Scientist: The target is the cell envelope integrity TolA C-terminal domain-containing protein from Enterobacterales.

Target sequence: MKRIITIAAVLFLVGCAHQGRENYNAQHNPAATTPNEYAQQMREYMSGAMAGIEHGKTCHIALKYDVSGLLMDVKSQGGDPTLCSQILHYMTDPRYPVPAAPAEMRSAPIVLDFNS

Starting minibinder: MRIVELVVRDSNGVEHVVRVPLELLRELARRRESVEVEARNGDDRREVHLSAFRDDRGRLYVAAYIIDDENGNQEARFFPIDV

The predicted pose of the binder on its target:
């Protein structure tokens, strides 16, 4: 009788608490306030997206943000189809949120060049 | 049951519609998981990758793109899902 209650409570408390929250908060919350700050955040993000990927491939990605600085659209503009697909998958993964854009960068698409 | 409609484009720019229960999107965000679902344009059917997350204010967002093995994935769209 005691084991049944203990098993259910312990397993759900540990798993749910750690699994559900950590990856969302791995990115800092504030949007970059300047283009230089955004460029540094994005450079680090792109380095993570390409970790372990075969050298010598390229992909061009266009990003669109809404007025609040949240990402709304990611489009490949050409390059290696396999690398571009991997980047798109990474950018849609909840564990690796794409950096938010500063206000002055939200009115036009931002183009990124990934070079693995 | 509340149904959410999402519009996604294939590599040729053709729009397809995903119809999914809101409860599925909430569960994906809670688990930080993804699923593959069907999108339709008339009789044309495509496989769509859906993932979901919440922002720092708790707003639900869904990312969706058509899986296209020959040309790779061309466009992922992010949809804020309100109330």
């Amino acid at each position: 009788m005691k084991r049944i209650i203990t098993i259910a409570a312990v397993l759900f408390l540990v798993g749910c608490a750690h699994q559900g929250r950590e990856n969302y908060n791995a990115q800092h919350n504030p949007a970059a306030t300047t283009p230089n700050e955004y460029a540094q955040q994005m450079r680090e993000y792109m380095s993570g997206a390409m970790a372990g990927i075969e050298h010598g491939k390229t992909c061009h990605i266009a990003l669109k943000y809404d007025v609040s600085g949240l990402l709304m659209d990611v489009k490949s503009q050409g390059g290696d189809p396999t690398l571009c697909s991997q980047i798109l998958h990474y950018m849609t993964d909840p564990r690796y949120p794409v950096p938010a854009a500063p206000a002055e960068m939200r009115s036009a698409p931002i183009v990124l060049d990934f070079n693995s | 049951m509340r149904i959410v409609e999402l519009v996604v484009r294939d590599s040729n720019g053709v729009e397809h519609v995903v119809r999914v229960p809101l409860e599925l999107l909430r569960e994906l965000a809670r688990r930080r998981e993804s699923v593959e679902v069907e999108a339709r344009n008339g009789d044309d059917r495509r496989e769509v990758h859906l993932s979901a997350f919440r922002d720092d204010r708790g707003r639900l967002y869904v990312a969706a793109y058509i899986i296209d093995d020959e040309n790779g994935n061309q466009e992922a769209r992010f949809f804020p899902i309100d109330v």

Every structure and binding outcome here is computed, with no measured affinity behind it.

The first step is p.Glu75Gln/p.Ala76Glu. On binder strand 6, Glu75 lies against target Asp73 and Lys75, while Ala76 pairs backbones with target Val74 and touches Leu88. The variant and the start are predicted to bind about equally: true or false?

Colleague: False; it fares far worse, with no reliable pose. A charge beside greasy target Leu88 may be costly, though the changes aren't separated. The start remains the working design.

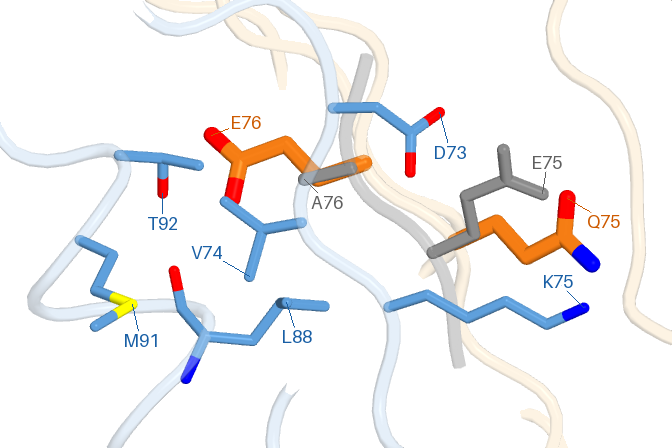
Binder p.Glu75Gln/p.Ala76Glu near target Asp73, Val74 and Leu88, with old side chains gray, new ones orange and target residues blue. In every panel, a dashed line is a polar contact in that particular model; the description keeps to bonds found in a majority of the models.

Scientist: Does p.Arg31Tyr/p.Ala63Arg weaken or strengthen predicted binding? The binder's helical Arg31 has no stable contact; its Ala63, on strand 5, rests on target Thr92.

Colleague: It weakens it greatly, leaving no dependable pose. Arginine probably overfills the space against target Thr92.

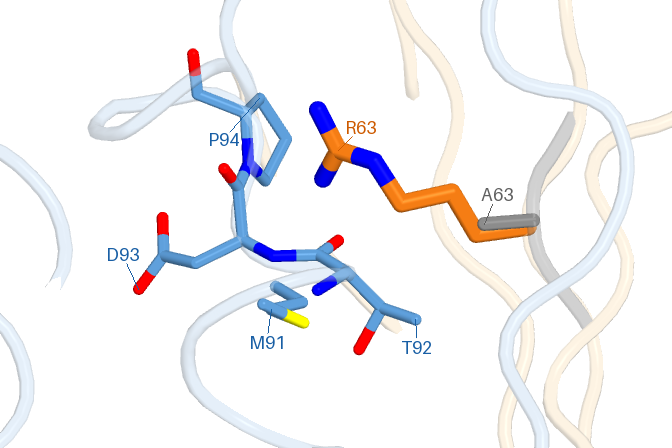
Binder p.Ala63Arg near target Thr92 and Pro94.

Scientist: Should I expect p.Arg54Tyr/p.Ala76Pro to leave binding intact? Binder Arg54, on strand 4, hydrogen-bonds through its backbone to target Tyr24, and binder Ala76 pairs with target Val74.

Colleague: Expect a large change for the worse. The binder shifts and both links disappear, though its Pro76 touches target Leu88 and Thr92. Proline lacks an amide hydrogen, which likely disrupts strand pairing.

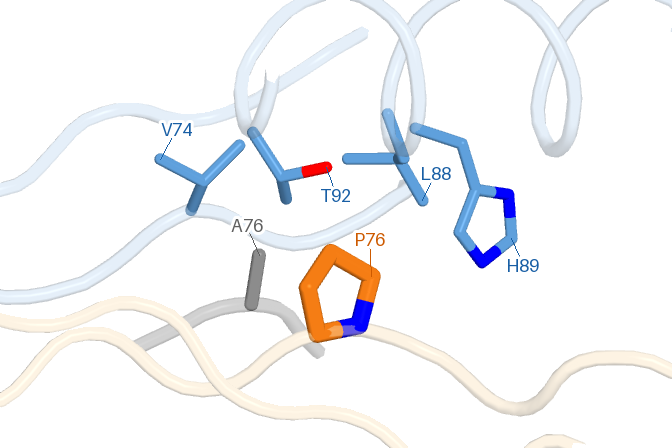
Binder p.Ala76Pro near target Val74, Leu88 and Thr92.

Scientist: Is the binder improved by p.Arg31Thr/p.Arg59Trp? Its Arg31 has no lasting contact, and its Arg59, on strand 5, grazes target Leu70.

Colleague: It appears not; predicted binding is about the same. Neither new residue holds onto the target, suggesting both are peripheral. The working design stands.

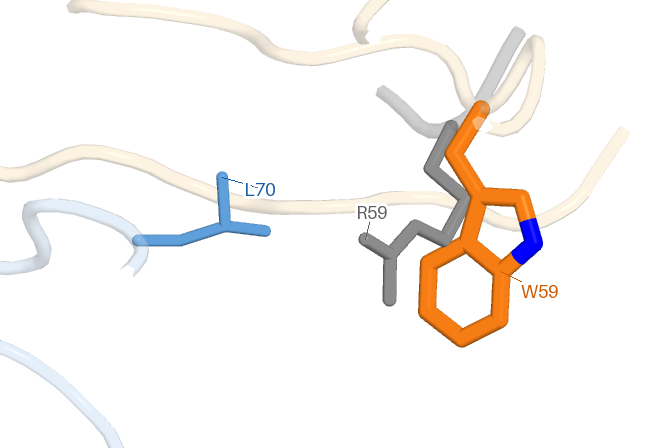
Binder p.Arg59Trp with target Leu70.

Scientist: Does p.Asp56Val/p.Glu75Gln undermine the working design? Binder loop residue Asp56 makes no regular contact, and binder Glu75 sits near the like-charged target Asp73.

Colleague: Yes, predicted binding worsens. Yet binder Val56 reaches target Ala26, and binder Gln75 hydrogen-bonds to target Asp73. Those contacts don't explain the loss.

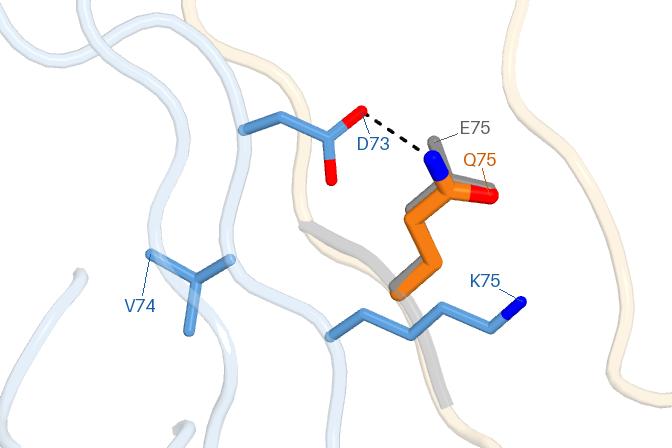
Binder p.Glu75Gln near target Asp73 and Lys75.

Scientist: Take p.Arg31Lys/p.Ala76Asp, replacing the binder's uninvolved Arg31 and its Ala76 against target Leu88. Predicted binding stays about equal: true or false?

Colleague: False; it is far worse, without a credible pose. The arginine-to-lysine swap is mild, so I suspect the cost of burying aspartate's charge.

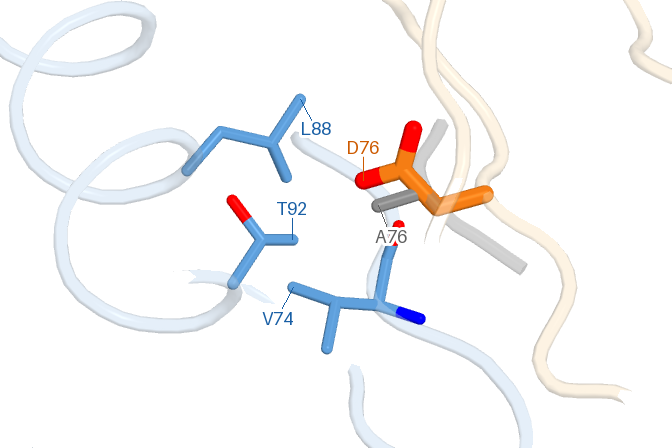
Binder p.Ala76Asp near target Val74 and Leu88.

Scientist: Does p.Asn73Glu/p.Glu75Lys weaken or strengthen modelled binding? Binder loop residue Asn73 brushes target Ser76, Ser85 and Leu88; binder Glu75 faces target Asp73 and Lys75.

Colleague: It weakens it sharply. Binder Glu73 forms a salt bridge with target Lys75, and binder Lys75 with target Asp73, while binder Pro80 loses target Met72. Exposed bridges may repay little of the cost of shedding water, but the size of the drop is unexplained.

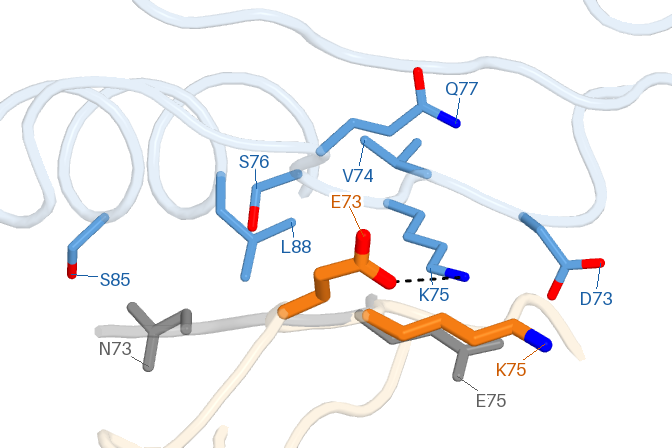
Binder p.Asn73Glu/p.Glu75Lys near target Asp73, Lys75 and Ser76.

Scientist: Should I expect p.Tyr65Asn/p.Gln74Leu to alter binding? Binder Tyr65, on strand 5, covers target Leu88 and Thr92 and hydrogen-bonds to His89. Binder Gln74 pairs backbones with target Ser76.

Colleague: Expect it to worsen. Binder Leu74 keeps the pairing, but the pose moves and binder Asn65 only skims target Thr92. The target helix probably needs the ring's broad surface.

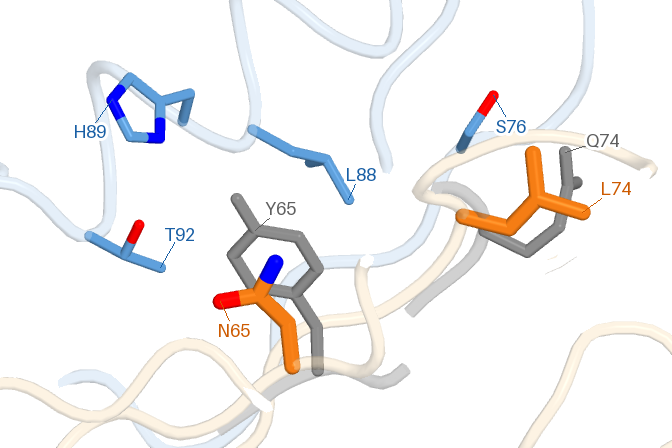
Binder p.Tyr65Asn/p.Gln74Leu near target Ser76, Leu88, His89 and Thr92.

Scientist: Is the binder improved by p.Ala52Glu/p.Ala63Arg? Its Ala52, on strand 4, lightly touches target Pro94, and its Ala63 meets target Thr92.

Colleague: It appears not; predicted binding falls steeply, and no convincing pose emerges. Arginine has now fared badly at binder position 63 with different partners, which suggests crowding there.

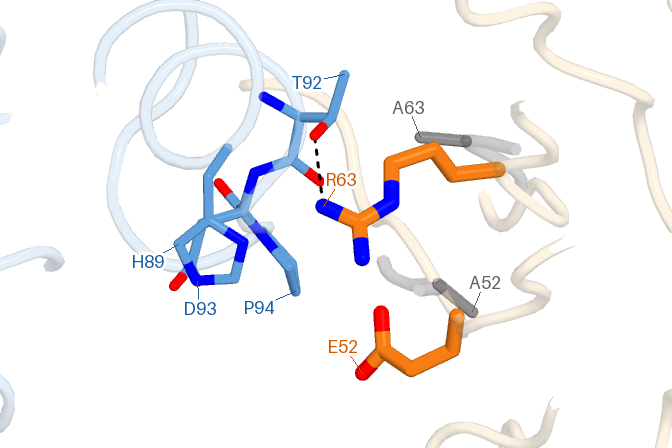
Binder p.Ala52Glu/p.Ala63Arg near target Thr92 and Pro94.

Scientist: Does p.Ala63Lys/p.Ala76Glu undermine the working design? These binder alanines sit against target Thr92 and Leu88, respectively.

Colleague: Yes, severely, in the prediction, and the pose is uncertain. Either long, charged side chain could prevent the binder's sheet from lying close to the target helix.

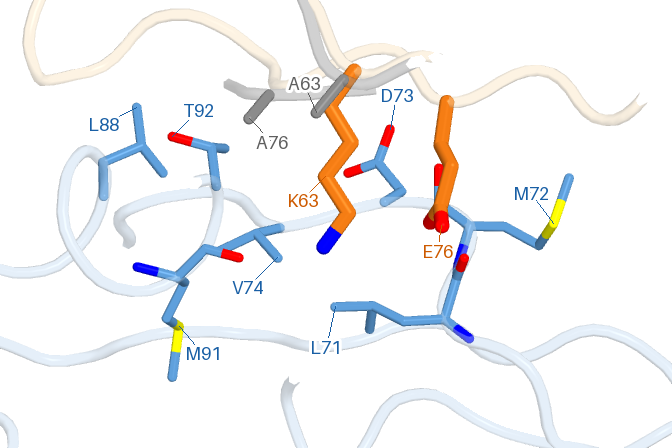
Binder p.Ala63Lys/p.Ala76Glu near target Val74, Leu88 and Thr92.

Scientist: With p.Arg54Tyr/p.Ala63Ile, the binder replaces Arg54, backbone-bonded to target Tyr24, and Ala63, against target Thr92. Predicted binding is about equal: true or false?

Colleague: False; it is much worse. Binder Ile63 still touches target Thr92, but the pose shifts, binder Phe78 loses that threonine, and binder Tyr54 makes no lasting contact. Even uncharged bulk seems unwelcome, though the tyrosine may share the blame.

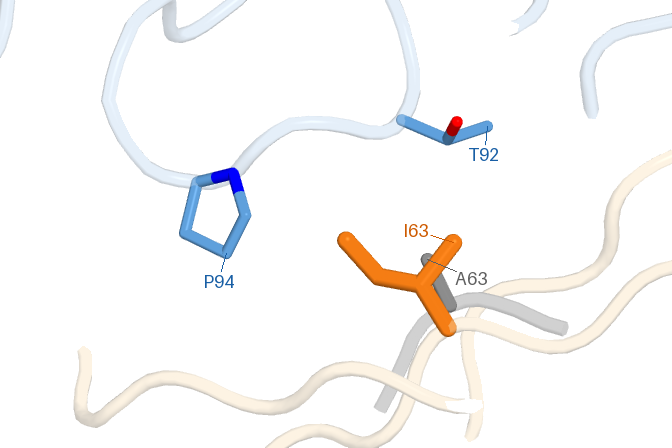
Binder p.Ala63Ile near target Thr92 and Pro94.

Scientist: Does p.Arg32Asn/p.Ala76Ser weaken or strengthen predicted binding? Binder loop residue Arg32 leans on target Tyr24, and binder Ala76 on target Leu88.

Colleague: It weakens it. In a shifted pose, binder Asn32 trades target Tyr24 for Gly20 and Pro94. Binder Ser76 keeps the strand pairing and hydrogen-bonds to target Leu88's backbone. That bond may not compensate for lost nonpolar packing.

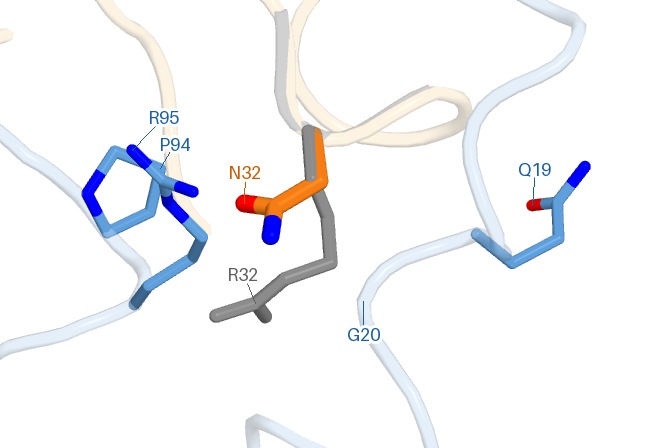
Binder p.Arg32Asn near target Gly20 and Pro94.

Scientist: Should I expect p.Glu36Arg/p.Phe78Pro to leave binding intact? Binder Glu36, on strand 3, has no stable contact. Binder Phe78, on strand 6, nestles among target Leu71, Met72, Val74 and Thr92, pairing backbones with Met72.

Colleague: Expect it to become far worse, with no trustworthy pose. Proline removes both the aromatic ring and a backbone donor, so it is the likelier cause.

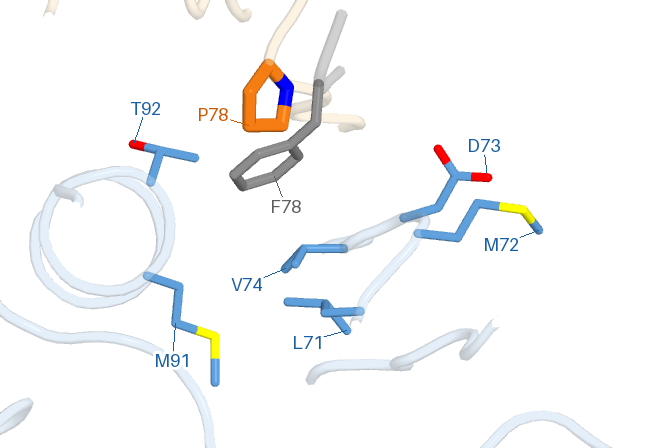
Binder p.Phe78Pro near target Leu71, Met72, Val74 and Thr92.

Scientist: Is the binder improved by p.Arg32Leu/p.Asn71Ser? Its Arg32 rests on target Tyr24, and its loop residue Asn71 grazes target Pro81.

Colleague: It appears so; predicted binding strengthens, and this becomes the working design. Binder Leu32 contacts target Gly20, Tyr24 and Pro94, plausibly suiting that nonpolar patch, while binder Ser71 still only grazes target Pro81. The pose shifts: binder Gly72 pairs with target Gly78, and binder Tyr65 loses its bond to target His89. Neither change earns sole credit.

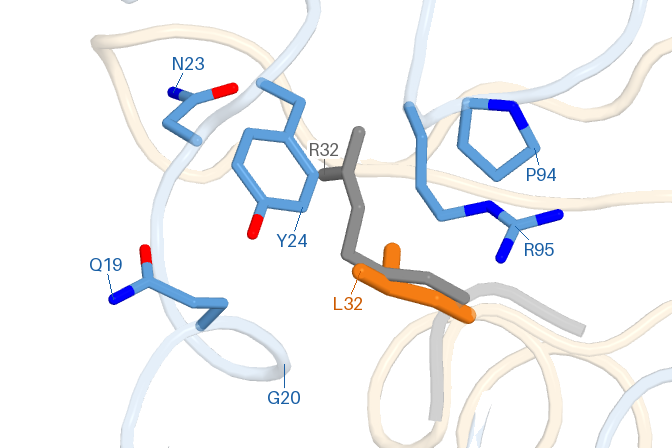
Binder p.Arg32Leu near target Gly20, Tyr24 and Pro94.

Scientist: Does p.Asp55Phe/p.Ala63Glu undermine this working design? Binder Asp55, on strand 4, brushes target Ala26, and binder Ala63 still meets target Thr92.

Colleague: Yes, predicted binding drops heavily, without a reliable pose. Acidic, basic and nonpolar replacements of binder Ala63 have all accompanied large losses, pointing to size as the problem.

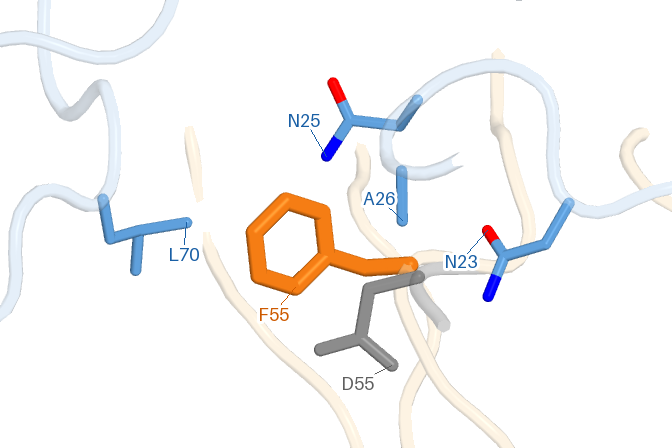
Binder p.Asp55Phe near target Ala26 and Leu70.

Scientist: Consider p.Asp55Gln/p.Ala76Met, with binder Asp55 skimming target Ala26 and binder Ala76 against target Val74 and Leu88. Predicted binding stays about equal: true or false?

Colleague: False; it is worse. Binder Gln55 reaches target Leu70, and binder Met76 spreads across target Val74, Leu88, Met91 and Thr92. But binder Phe78 loses target Val74, so methionine may be crowding its neighbour.

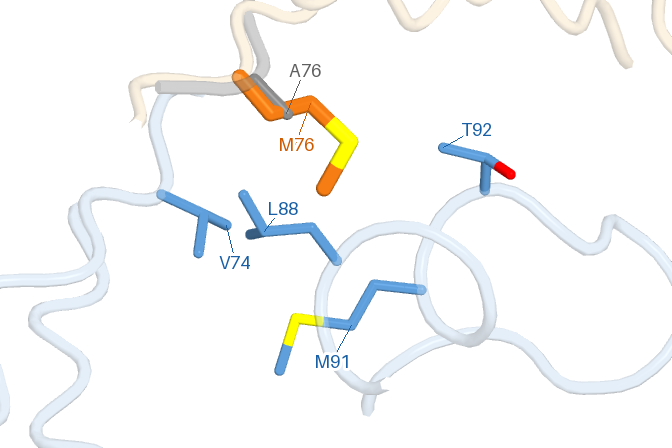
Binder p.Ala76Met near target Val74, Leu88, Met91 and Thr92.

Scientist: Does p.Glu33Arg/p.Ala76Val weaken or strengthen modelled binding? Binder loop residue Glu33 has no persistent contact; binder Ala76 adjoins target Val74 and Leu88.

Colleague: It weakens it greatly. Binder Arg33 stays uninvolved, while binder Val76 keeps the pairing and adds target Thr92. The pose moves, separating binder Tyr65 from target Leu88 and binder Gly72 from target Gly78. Even valine may be too bulky here.

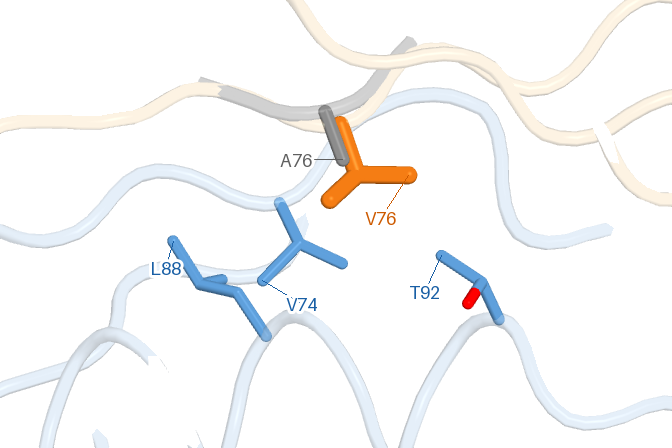
Binder p.Ala76Val near target Val74, Leu88 and Thr92.

Scientist: Should I expect p.Tyr65Phe/p.Gly72Ala to alter binding? Binder Tyr65 covers target Leu88 and Thr92, and binder loop residue Gly72 makes backbone bonds to target Ser76 and Gly78.

Colleague: Expect it to improve, giving a new working design. Binder Phe65 lies across target Leu88, His89 and Thr92. Binder Ala72 keeps its backbone bonds and adds packing on target Gly78, Gly79 and Pro81. The tyrosine hydroxyl had already lost its partner, and the new methyl probably fills a shallow gap; either change could help.

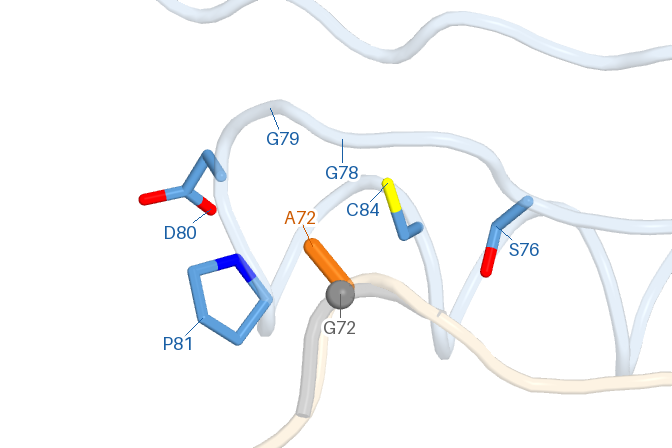
Binder p.Gly72Ala near target Ser76, Gly78, Gly79 and Pro81.

Scientist: Is the binder improved by p.Leu32Val/p.Phe65Leu? Its Leu32 now touches target Tyr24, Pro94 and Arg95, and its Phe65 spans target Leu88, His89 and Thr92.

Colleague: It appears not; predicted binding worsens. Binder Val32 retains only target Pro94, and binder Leu65 loses target Thr92. The smaller side chains seem to lack the reach.

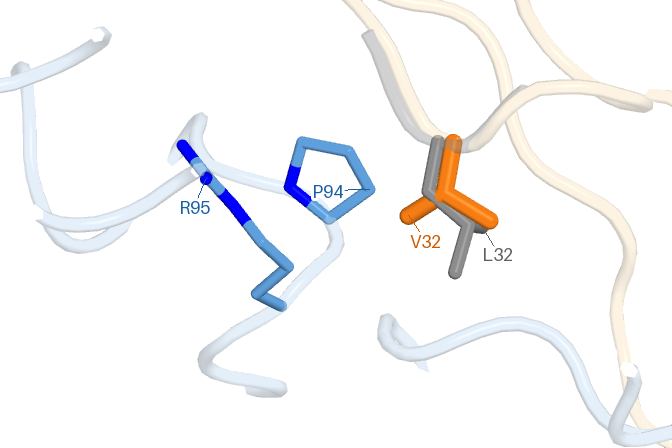
Binder p.Leu32Val near target Pro94 and Arg95.

Scientist: Which design comes out best, and what does this target want?

Colleague: The best carries p.Arg32Leu/p.Tyr65Phe/p.Asn71Ser/p.Gly72Ala. It is predicted to bind better than the start, with a confidently modelled interface.

Final sequence: MRIVELVVRDSNGVEHVVRVPLELLRELARRLESVEVEARNGDDRREVHLSAFRDDRGRLYVAAFIIDDESANQEARFFPIDV

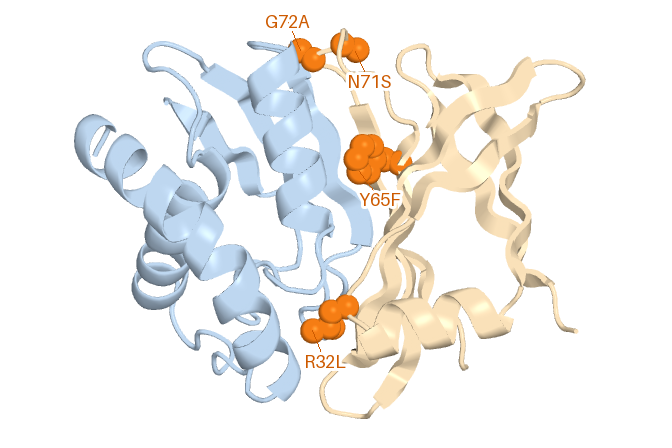
The final complex, with the target pale blue, the binder pale orange and side chains differing from the start as orange spheres.

Colleague: The predictions favor a binder strand whose Gln74, Ala76 and Phe78 pair backbones with target Ser76, Val74 and Met72, with the phenylalanine ring tucked against target Leu71 and Val74. Binder positions 63 and 76 appear to need alanine's small size to sit close to target Thr92 and Leu88.

Around that core, they favor nonpolar side chains of matching reach: binder Phe65 over the target helix, binder Leu32 between target Tyr24 and Pro94, and binder Ala72 against the target loop from Gly78 to Pro81. Because changes came in pairs, these preferences remain inferences.

They argue against proline in the pairing strand, and against bulk or charge at binder positions 63 and 76. They also favor keeping binder Glu75, since no variant relieving its apparent repulsion with target Asp73 is predicted to bind better.